User: The target is a bacterial type II toxin-antitoxin system HicB family antitoxin: MSEYPFELHSLSEEDGGGYLITFPDFSECISDGETPEEAIRNGMDALRETIAALESTGFSVPKPGIA

The starting antibody Fv, numbered sequentially along each chain, is: VH: QVQLPESGPRLVKPSETLSLTCSVSGESISNSGYYWTWIRQHPGKGLEWIGNIHYSGSTNYSPSLKTRLTISIDTSKNQFYLRLNSATAADTAVYYCARLLAVRSDEGTYSAGIAVWGQGTTVTVSS VL: DIVMTQSPLSLPVTPGEPASISCRSSQSVVNDLGVNLLDWYLQKPGQSPQLLIYLNFLRASGVPDRFSGSGSGTYFTLKISRVEAEDVGVYYCMQSLNGTSTFGQGTKVEIK

Backbone model:
Amino acid sequence: MSEYPFELHSLSEEDGGGYLITFPDFSECISDGETPEEAIRNGMDALRETIAALESTGFSVPKPGIA
Amino acid sequence: QVQLPESGPRLVKPSETLSLTCSVSGESISNSGYYWTWIRQHPGKGLEWIGNIHYSGSTNYSPSLKTRLTISIDTSKNQFYLRLNSATAADTAVYYCARLLAVRSDEGTYSAGIAVWGQGTTVTVSS
Amino acid sequence: DIVMTQSPLSLPVTPGEPASISCRSSQSVVNDLGVNLLDWYLQKPGQSPQLLIYLNFLRASGVPDRFSGSGSGTYFTLKISRVEAEDVGVYYCMQSLNGTSTFGQGTKVEIK
């Protein structure tokens, strides 16, 4: 798995707190966690699953770095 | 696959400018998620970080080299460059270009590892 | 300027045994989000460096799970649960707090 860029955003108290991780190259790959490390771990798992799903259904995997 | 060839080896005379080019292939250098990085390794020694550049033109420089150092980028050529003025024998090293992963966050941007490295090129500074 | 100090500088190993390398920083390398900006690299003989661990806890793509990073703040450890012959080379830690980076001086791992 290539190292894809990711973004980390804090969530307000109104949104339940914690952290949101997104991957600019994958519009539907998103996750969260209560700490930055947890959000990043969950995000990497989600990314792995997203790539596996694309490959298993025959879709191309985006190249890193388009954002 | 992404590749980061450095310019071929160069002999540089003391007091002259050491100049290198990194030609990025297999992807666009115009990416907000990466810093384009220079690292060197002196003969028989460890790694020394030199600096990096974001495609927007923003740079970070090693404090020890900052007064002599310019890193620049040309997105139309998919290349970034190292210039180190007033070279001395102490600048003799293998020079690597590399791609650093950047993480954008609400608190700012921070570095998250260098997974892609060039093969390295030797520069000798000799009188 | 953050100084990174590795220990030991030389580490002879027997294949199948565990190995551990430490890295100490002169100041905390934790950013405002509580993330340790600490990476580990391996440079095998005659090769460019390769990333092993980034952000202290993430294993880079293709890196075997026998490699792991731990620690926080100013003290970090890279562990190899069972050393293999292919693991020889020089290991470096690197901090990247505040937009600049510094490497440790390196730990040479070799088969005894």
């Amino acid at each position: 798995m290539s190292e894809y860029p990711f973004e980390l955003h804090s969530l307000s108290e109104e949104d339940g707190g914690g952290y949101l991780i997104t991957f600019p190259d994958f519009s539907e790959c998103i996750s969260d966690g209560e700490t930055p490390e947890e959000a990043i771990r969950n995000g990497m798992d989600a990314l792995r699953e997203t790539i596996a799903a694309l490959e298993s259904t025959g879709f191309s995997v985006p190249k890193p770095g388009i954002a | 696959q992404v590749q980061l060839p450095e310019s071929g080896p160069r002999l540089v005379k003391p007091s002259e400018t050491l100049s290198l080019t990194c030609s990025v292939s297999g992807e666009s250098i115009s990416n907000s998620g990466y810093y384009w990085t220079w690292i060197r390794q002196h003969p028989g020694k460890g790694l020394e970080w030199i600096g990096n550049i974001h495609y927007s033109g923003s740079t970070n420089y090693s404090p020890s080299l900052k007064t002599r150092l310019t890193i620049s980028i040309d997105t139309s050529k998919n290349q970034f460059y190292l210039r180190l003025n007033s070279a001395t024998a102490a600048d003799t090293a293998v020079y690597y270009c590399a791609r650093l992963l950047a993480v954008r966050s609400d608190e700012g941007t921070y570095s998250a590892g260098i997974a892609v490295w060039g093969q390295g090129t030797t520069v000798t500074v000799s009188s | 300027d953050i100084v990174m100090t590795q220990s030991p500088l030389s580490l002879p190993v027997t294949p199948g045994e565990p190995a551990s390398i430490s890295c100490r920083s002169s100041q905390s390398v934790v950013n405002d989000l509580g993330v340790n900006l600490l990476d580990w690299y391996l440079q095998k003989p005659g090769q460019s460096p390769q990333l092993l661990i980034y952000l202290n806890f993430l294993r880079a793509s293709g890196v075997p799970d026998r490699f792991s990073g731990s620690g926080s703040g100013t003290y970090f450890t890279l562990k190899i649960s069972r050393v293999e012959a292919e693991d020889v080379g020089v290991y470096y830690c690197m901090q990247s707090l505040n937009g600049t980076s510094t490497f440790g001086q390196g730990t040479k791992v070799e088969i005894k």

All structures and effects discussed here are computational predictions, judged at the binding interface, rather than measurements.

What does VH Y110->F do?

Reply: VH Y110, in CDR-H3, only grazes target L8 and I40. The mutant ranks higher than the start and becomes the running best. Without the hydroxyl, the ring keeps no steady target contact, and VL S61 loses a backbone hydrogen bond to target E3. The contacts do not explain the gain.

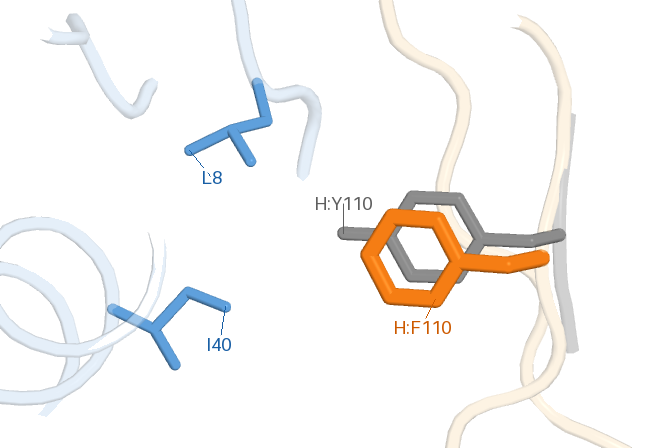
VH Y110->F beside target L8 and I40, with the old side chain gray, the new one orange and target residues blue. Only one of the repeated predictions is pictured each time, with dashes for its possible hydrogen bonds; the text goes by what most predictions agree on, which may be fewer bonds.

User: What about VH L100->E, V103->W and A115->G together?

Reply: In this stretch of CDR-H3, L100 makes no lasting contact, V103 rests on target F6, and A115 brushes target E3. The mutant is a better predicted binder, so all three mutations carry forward. E100 and G115 add no direct contacts, but W103 spans target F6, L8 and I40, and VH R104 gains a backbone hydrogen bond with target F6. The broad indole plausibly covers this hydrophobic patch more fully, though its contribution is not isolated.

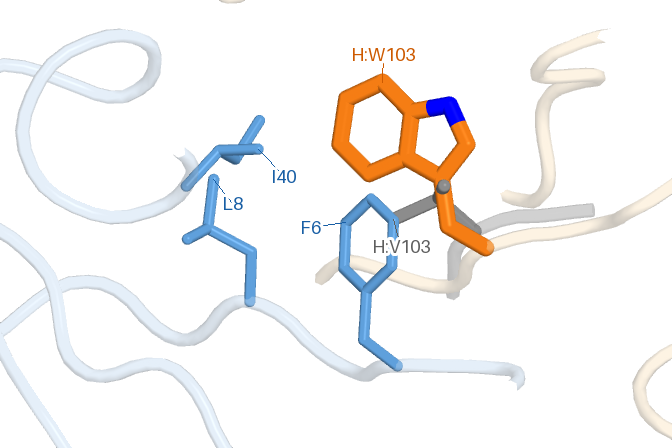
VH V103->W with target F6, L8 and I40.

User: And VH G115->K?

Reply: The glycine lies at the edge of contact with target E3. This mutant scores below the running best. Lysine packs against E3 without forming a salt bridge, while VL Y54 loses that glutamate and VH R99 loses a hydrogen bond to target S2. The long side chain may crowd its neighbors.

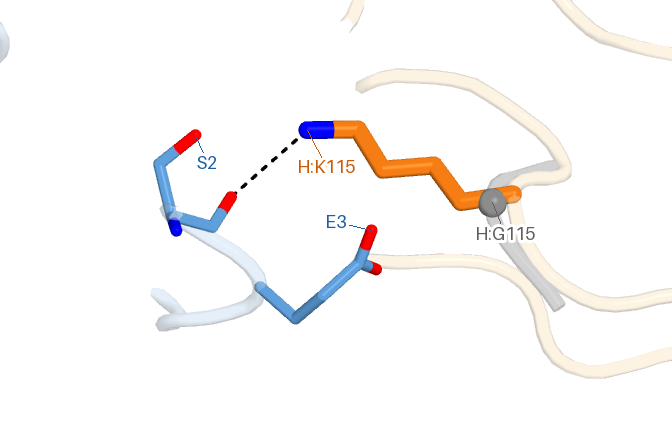
VH G115->K with target S2 and E3.

User: How do VL V35->R, F57->L and S61->G fare?

Reply: V35 in CDR-L1 skims target P36 and I40. In CDR-L2, F57 lies against target E37, I40 and R41, and S61 contacts target M1 and E3. The mutant ranks far lower, and no reliable pose emerges from which to read contacts. Placing a charge by a hydrophobic helix surface or removing the aromatic ring could be costly, but the three effects cannot be separated.

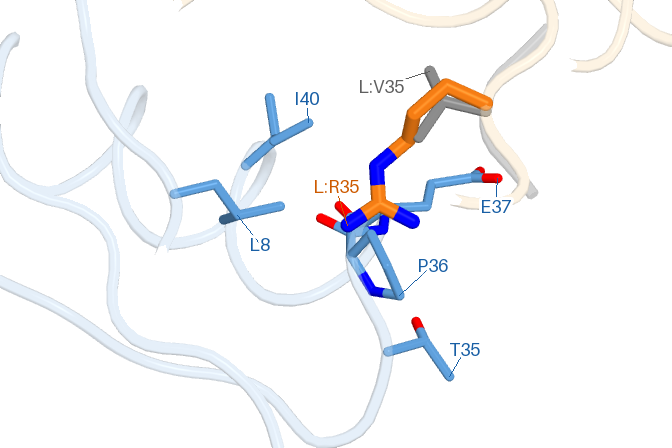
VL V35->R, overlaid on the earlier design's pose, with target L8, T35, P36, E37 and I40.

User: What happens with VH A102->L and VL S61->A?

Reply: VH A102 lightly touches target P5 and F6, while VL S61 packs against target M1 and makes a backbone hydrogen bond to target E3. The pair is predicted to bind better and joins the running best. L102 remains peripheral and A61 just reaches M1. VH R99 trades its bond to target S2 for a salt bridge with E3, while VH R104 loses one with target E7. The benefit may be indirect, through better pairing of E3.

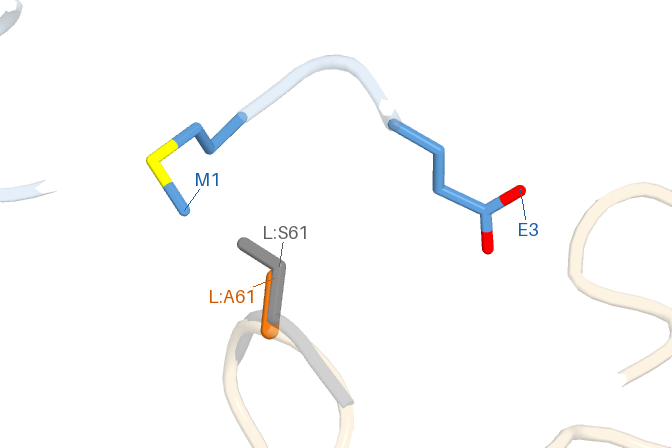
VL S61->A with target M1 and E3.

User: What about VH N31->Q with S32->W?

Reply: In CDR-H1, N31 hydrogen-bonds to the backbone of target P64 and sits against target G65, and S32 grazes target A67. The mutant ranks about level, so neither mutation is kept. Q31 retains only the G65 contact, W32 reaches target P5 and P24, and VH R104 regains its salt bridge. The extra contacts bring no net gain.

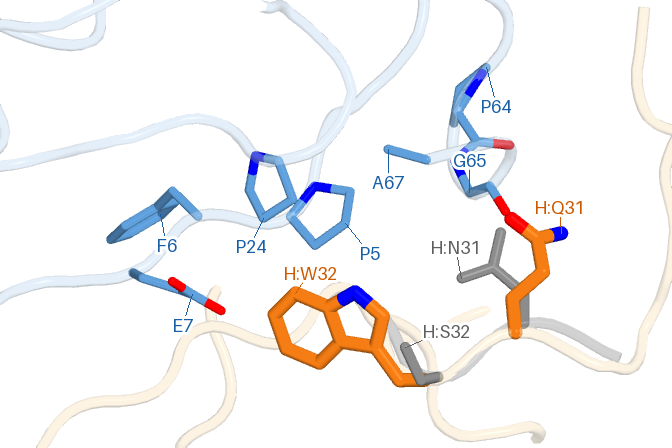
VH S32->W and N31->Q with target P5, F6, E7, P24, P64, G65 and A67.

User: And VH G33->D with W103->V?

Reply: G33 in CDR-H1 just meets target P5, and W103 covers target F6, L8 and I40. This is a much poorer predicted binder. Valine reaches only F6, aspartate presses on P5, and VH N31 and Y34 lose their hydrogen bonds to the target backbone. Both reduced hydrophobic cover and a displaced CDR-H1 could contribute.

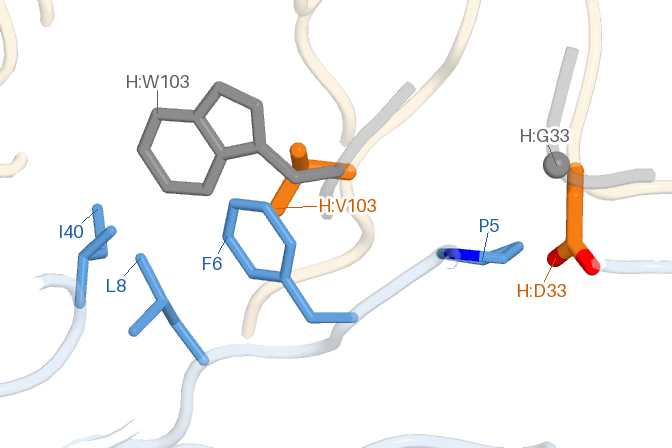
VH W103->V and G33->D with target P5, F6, L8 and I40.

User: What do VH N31->D and S105->T do?

Reply: N31 contacts target P64 and G65, and S105 in CDR-H3 rests against target L8. The mutant ranks lower. D31 bonds to the backbone of G65 instead of P64, T105 nearly loses L8, and the salt bridge from VH R99 to target E3 disappears. Added negative charge may suit this acidic target poorly, or threonine's branch may fit less well.

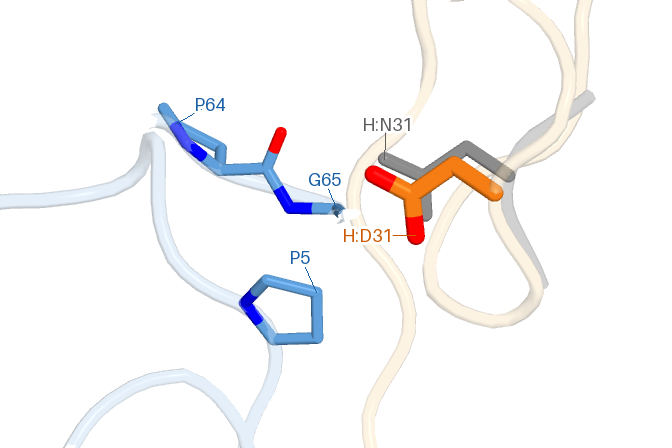
VH N31->D with target P5, P64 and G65.

User: How about VH G33->M alone?

Reply: The glycine has only its faint contact with target P5. The mutant scores far below the running best. Methionine packs against P5, but VH Y34 switches its hydrogen bond from the backbone of target E3 to that of P64. VH N31 loses its own bond, and VH R99 its salt bridge. There seems to be too little room for a long side chain.

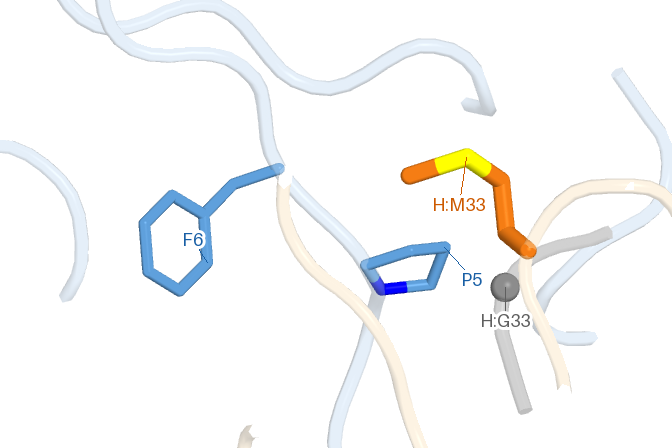
VH G33->M with target P5 and F6.

User: And VH G33->A with VL F57->E?

Reply: VH G33 borders target P5, and VL F57 lies across target E37, I40 and R41. Predicted binding is essentially unchanged, and the running best stands. Alanine packs against P5, while VH Y34 loses contact with target P64. Glutamate forms a salt bridge with R41, but gives up I40 and sits near the like-charged E37, so attraction and repulsion may cancel.

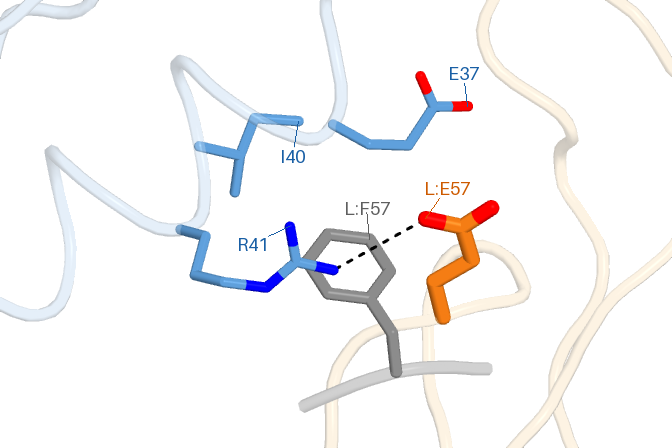
VL F57->E with target E37, I40 and R41.

User: What about VH L101->Y with VL F57->M?

Reply: VH L101 in CDR-H3 nestles against target E3, Y4 and P5, and VL F57 covers target E37, I40 and R41. The mutant is predicted to bind far worse. Yet tyrosine adds target F6 and a hydrogen bond to the Y4 backbone, and methionine keeps all three helix contacts and adds a backbone bond to R41. The contacts do not account for the drop.

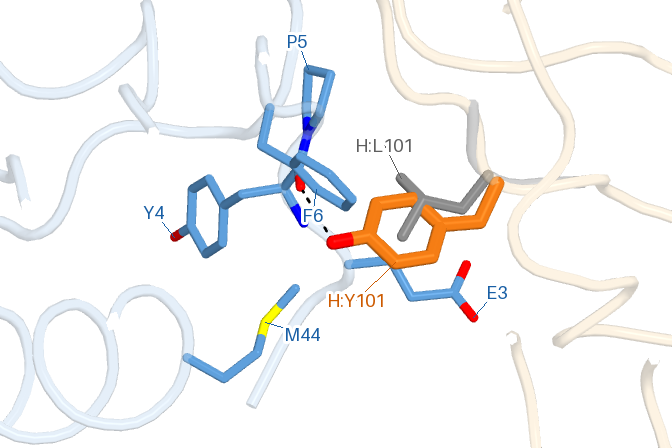
VH L101->Y with target E3, Y4, P5, F6 and M44.

User: How do VH L101->P and VL L33->F compare?

Reply: VH L101 contacts target E3 through P5, and VL L33 in CDR-L1 leans on target P36. The mutant scores roughly the same and is not carried forward. The pose shifts: proline has no steady contact, phenylalanine meets target L8, and VH G108 pairs with the L8 backbone, while VH N31 and Y34 lose their hydrogen bonds. This looks like a different arrangement of similar quality.

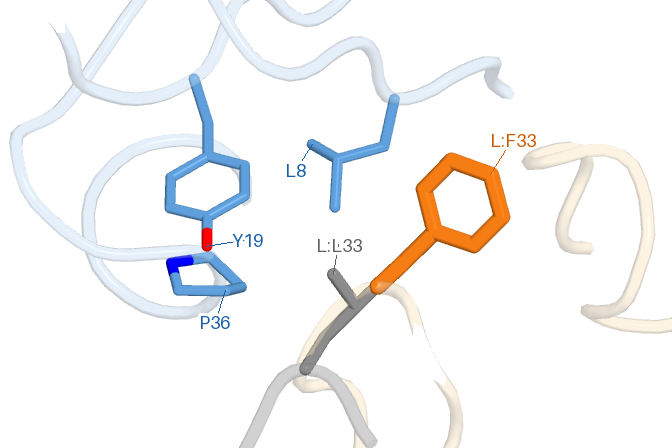
VL L33->F with target L8, Y19 and P36.

User: What does VH G33->S do?

Reply: Again the starting point is a glycine grazing target P5. The mutant is a poorer predicted binder. Serine packs against P5, but VH Y34 loses target E3 and P64, and VH R99 loses its salt bridge. Even a small side chain appears to unsettle the neighboring tyrosine.

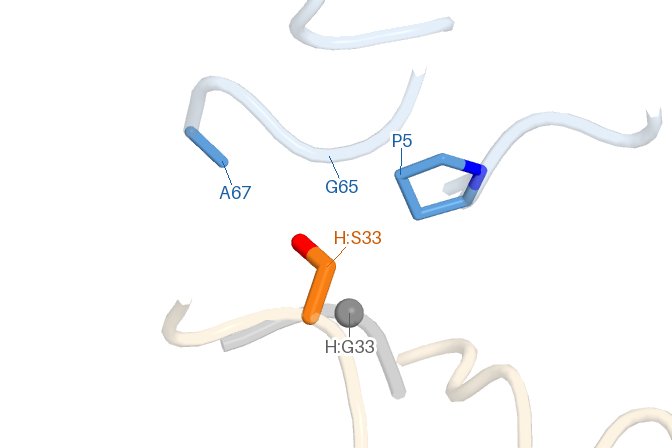
VH G33->S with target P5, G65 and A67.

User: And VH G33->A with Y34->L?

Reply: G33 sits by target P5, while Y34 hydrogen-bonds to the backbone of target E3 and packs against target P64. This mutant ranks below the running best. Alanine meets P5, leucine holds no steady contact, and the VH R99 salt bridge goes. Since alanine is tolerated alongside VL F57->E, losing tyrosine's reach and hydroxyl is the likelier cause.

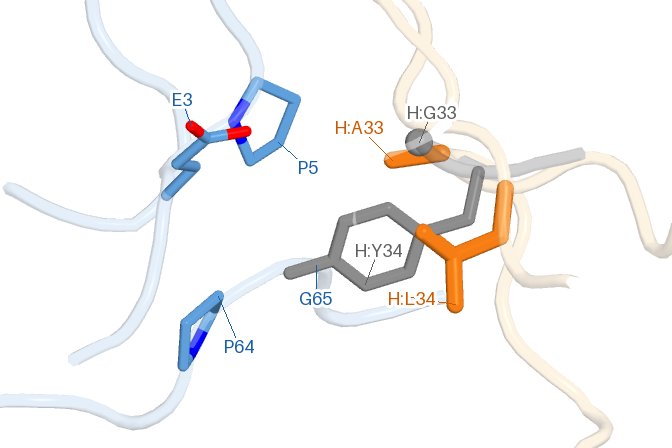
VH Y34->L and G33->A with target E3, P5, P64 and G65.

User: What about VH N31->I?

Reply: The asparagine bonds to the backbone of target P64 and touches target G65. The ranking hardly moves, and the running best stays. Isoleucine keeps the G65 contact without the hydrogen bond, suggesting that this bond contributes little.

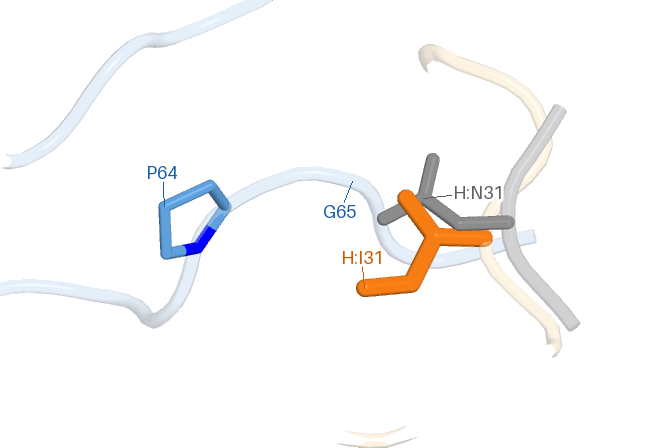
VH N31->I with target P64 and G65.

User: Which design is best overall, and what does this target want?

Reply: The best carries VH L100->E, A102->L, V103->W, Y110->F and A115->G, plus VL S61->A. It ranks far higher than the start, with a confidently predicted interface: VH: QVQLPESGPRLVKPSETLSLTCSVSGESISNSGYYWTWIRQHPGKGLEWIGNIHYSGSTNYSPSLKTRLTISIDTSKNQFYLRLNSATAADTAVYYCARELLWRSDEGTFSAGIGVWGQGTTVTVSS VL: DIVMTQSPLSLPVTPGEPASISCRSSQSVVNDLGVNLLDWYLQKPGQSPQLLIYLNFLRAAGVPDRFSGSGSGTYFTLKISRVEAEDVGVYYCMQSLNGTSTFGQGTKVEIK

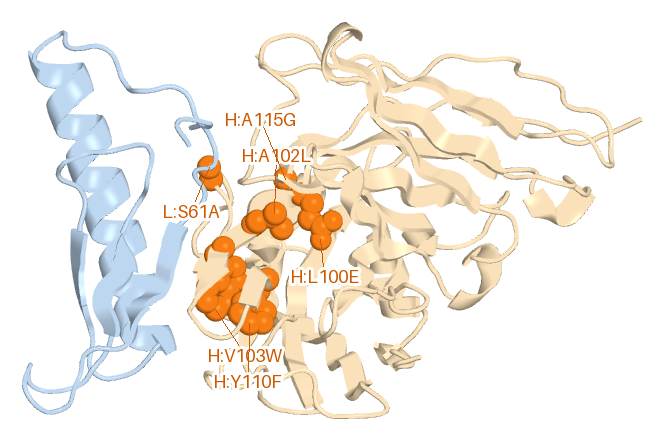
The final complex, with the target pale blue, the binder pale orange and side chains that differ from the start as orange spheres.

The predictions favor a large aromatic at VH 103 over target F6, L8 and I40, with the VH R104 backbone paired along that strand. They favor leucine at VH 101 against target E3 through P5, tyrosine at VH 34 bonding to the E3 backbone, and VH R99 pairing with E3's charge. VL L33, L55, F57 and L58 supply hydrophobic cover for the helix from target P36 to M44, although glutamate at VL 57 is tolerated in one combination.

VH 31 accepts different uncharged side chains, whereas VH 33 is best left as glycine, or at most alanine. The predictions disfavor larger residues there, lysine at VH 115, and pairing tyrosine at VH 101 with methionine at VL 57. Added contacts count for little when they displace the existing ones around target E3.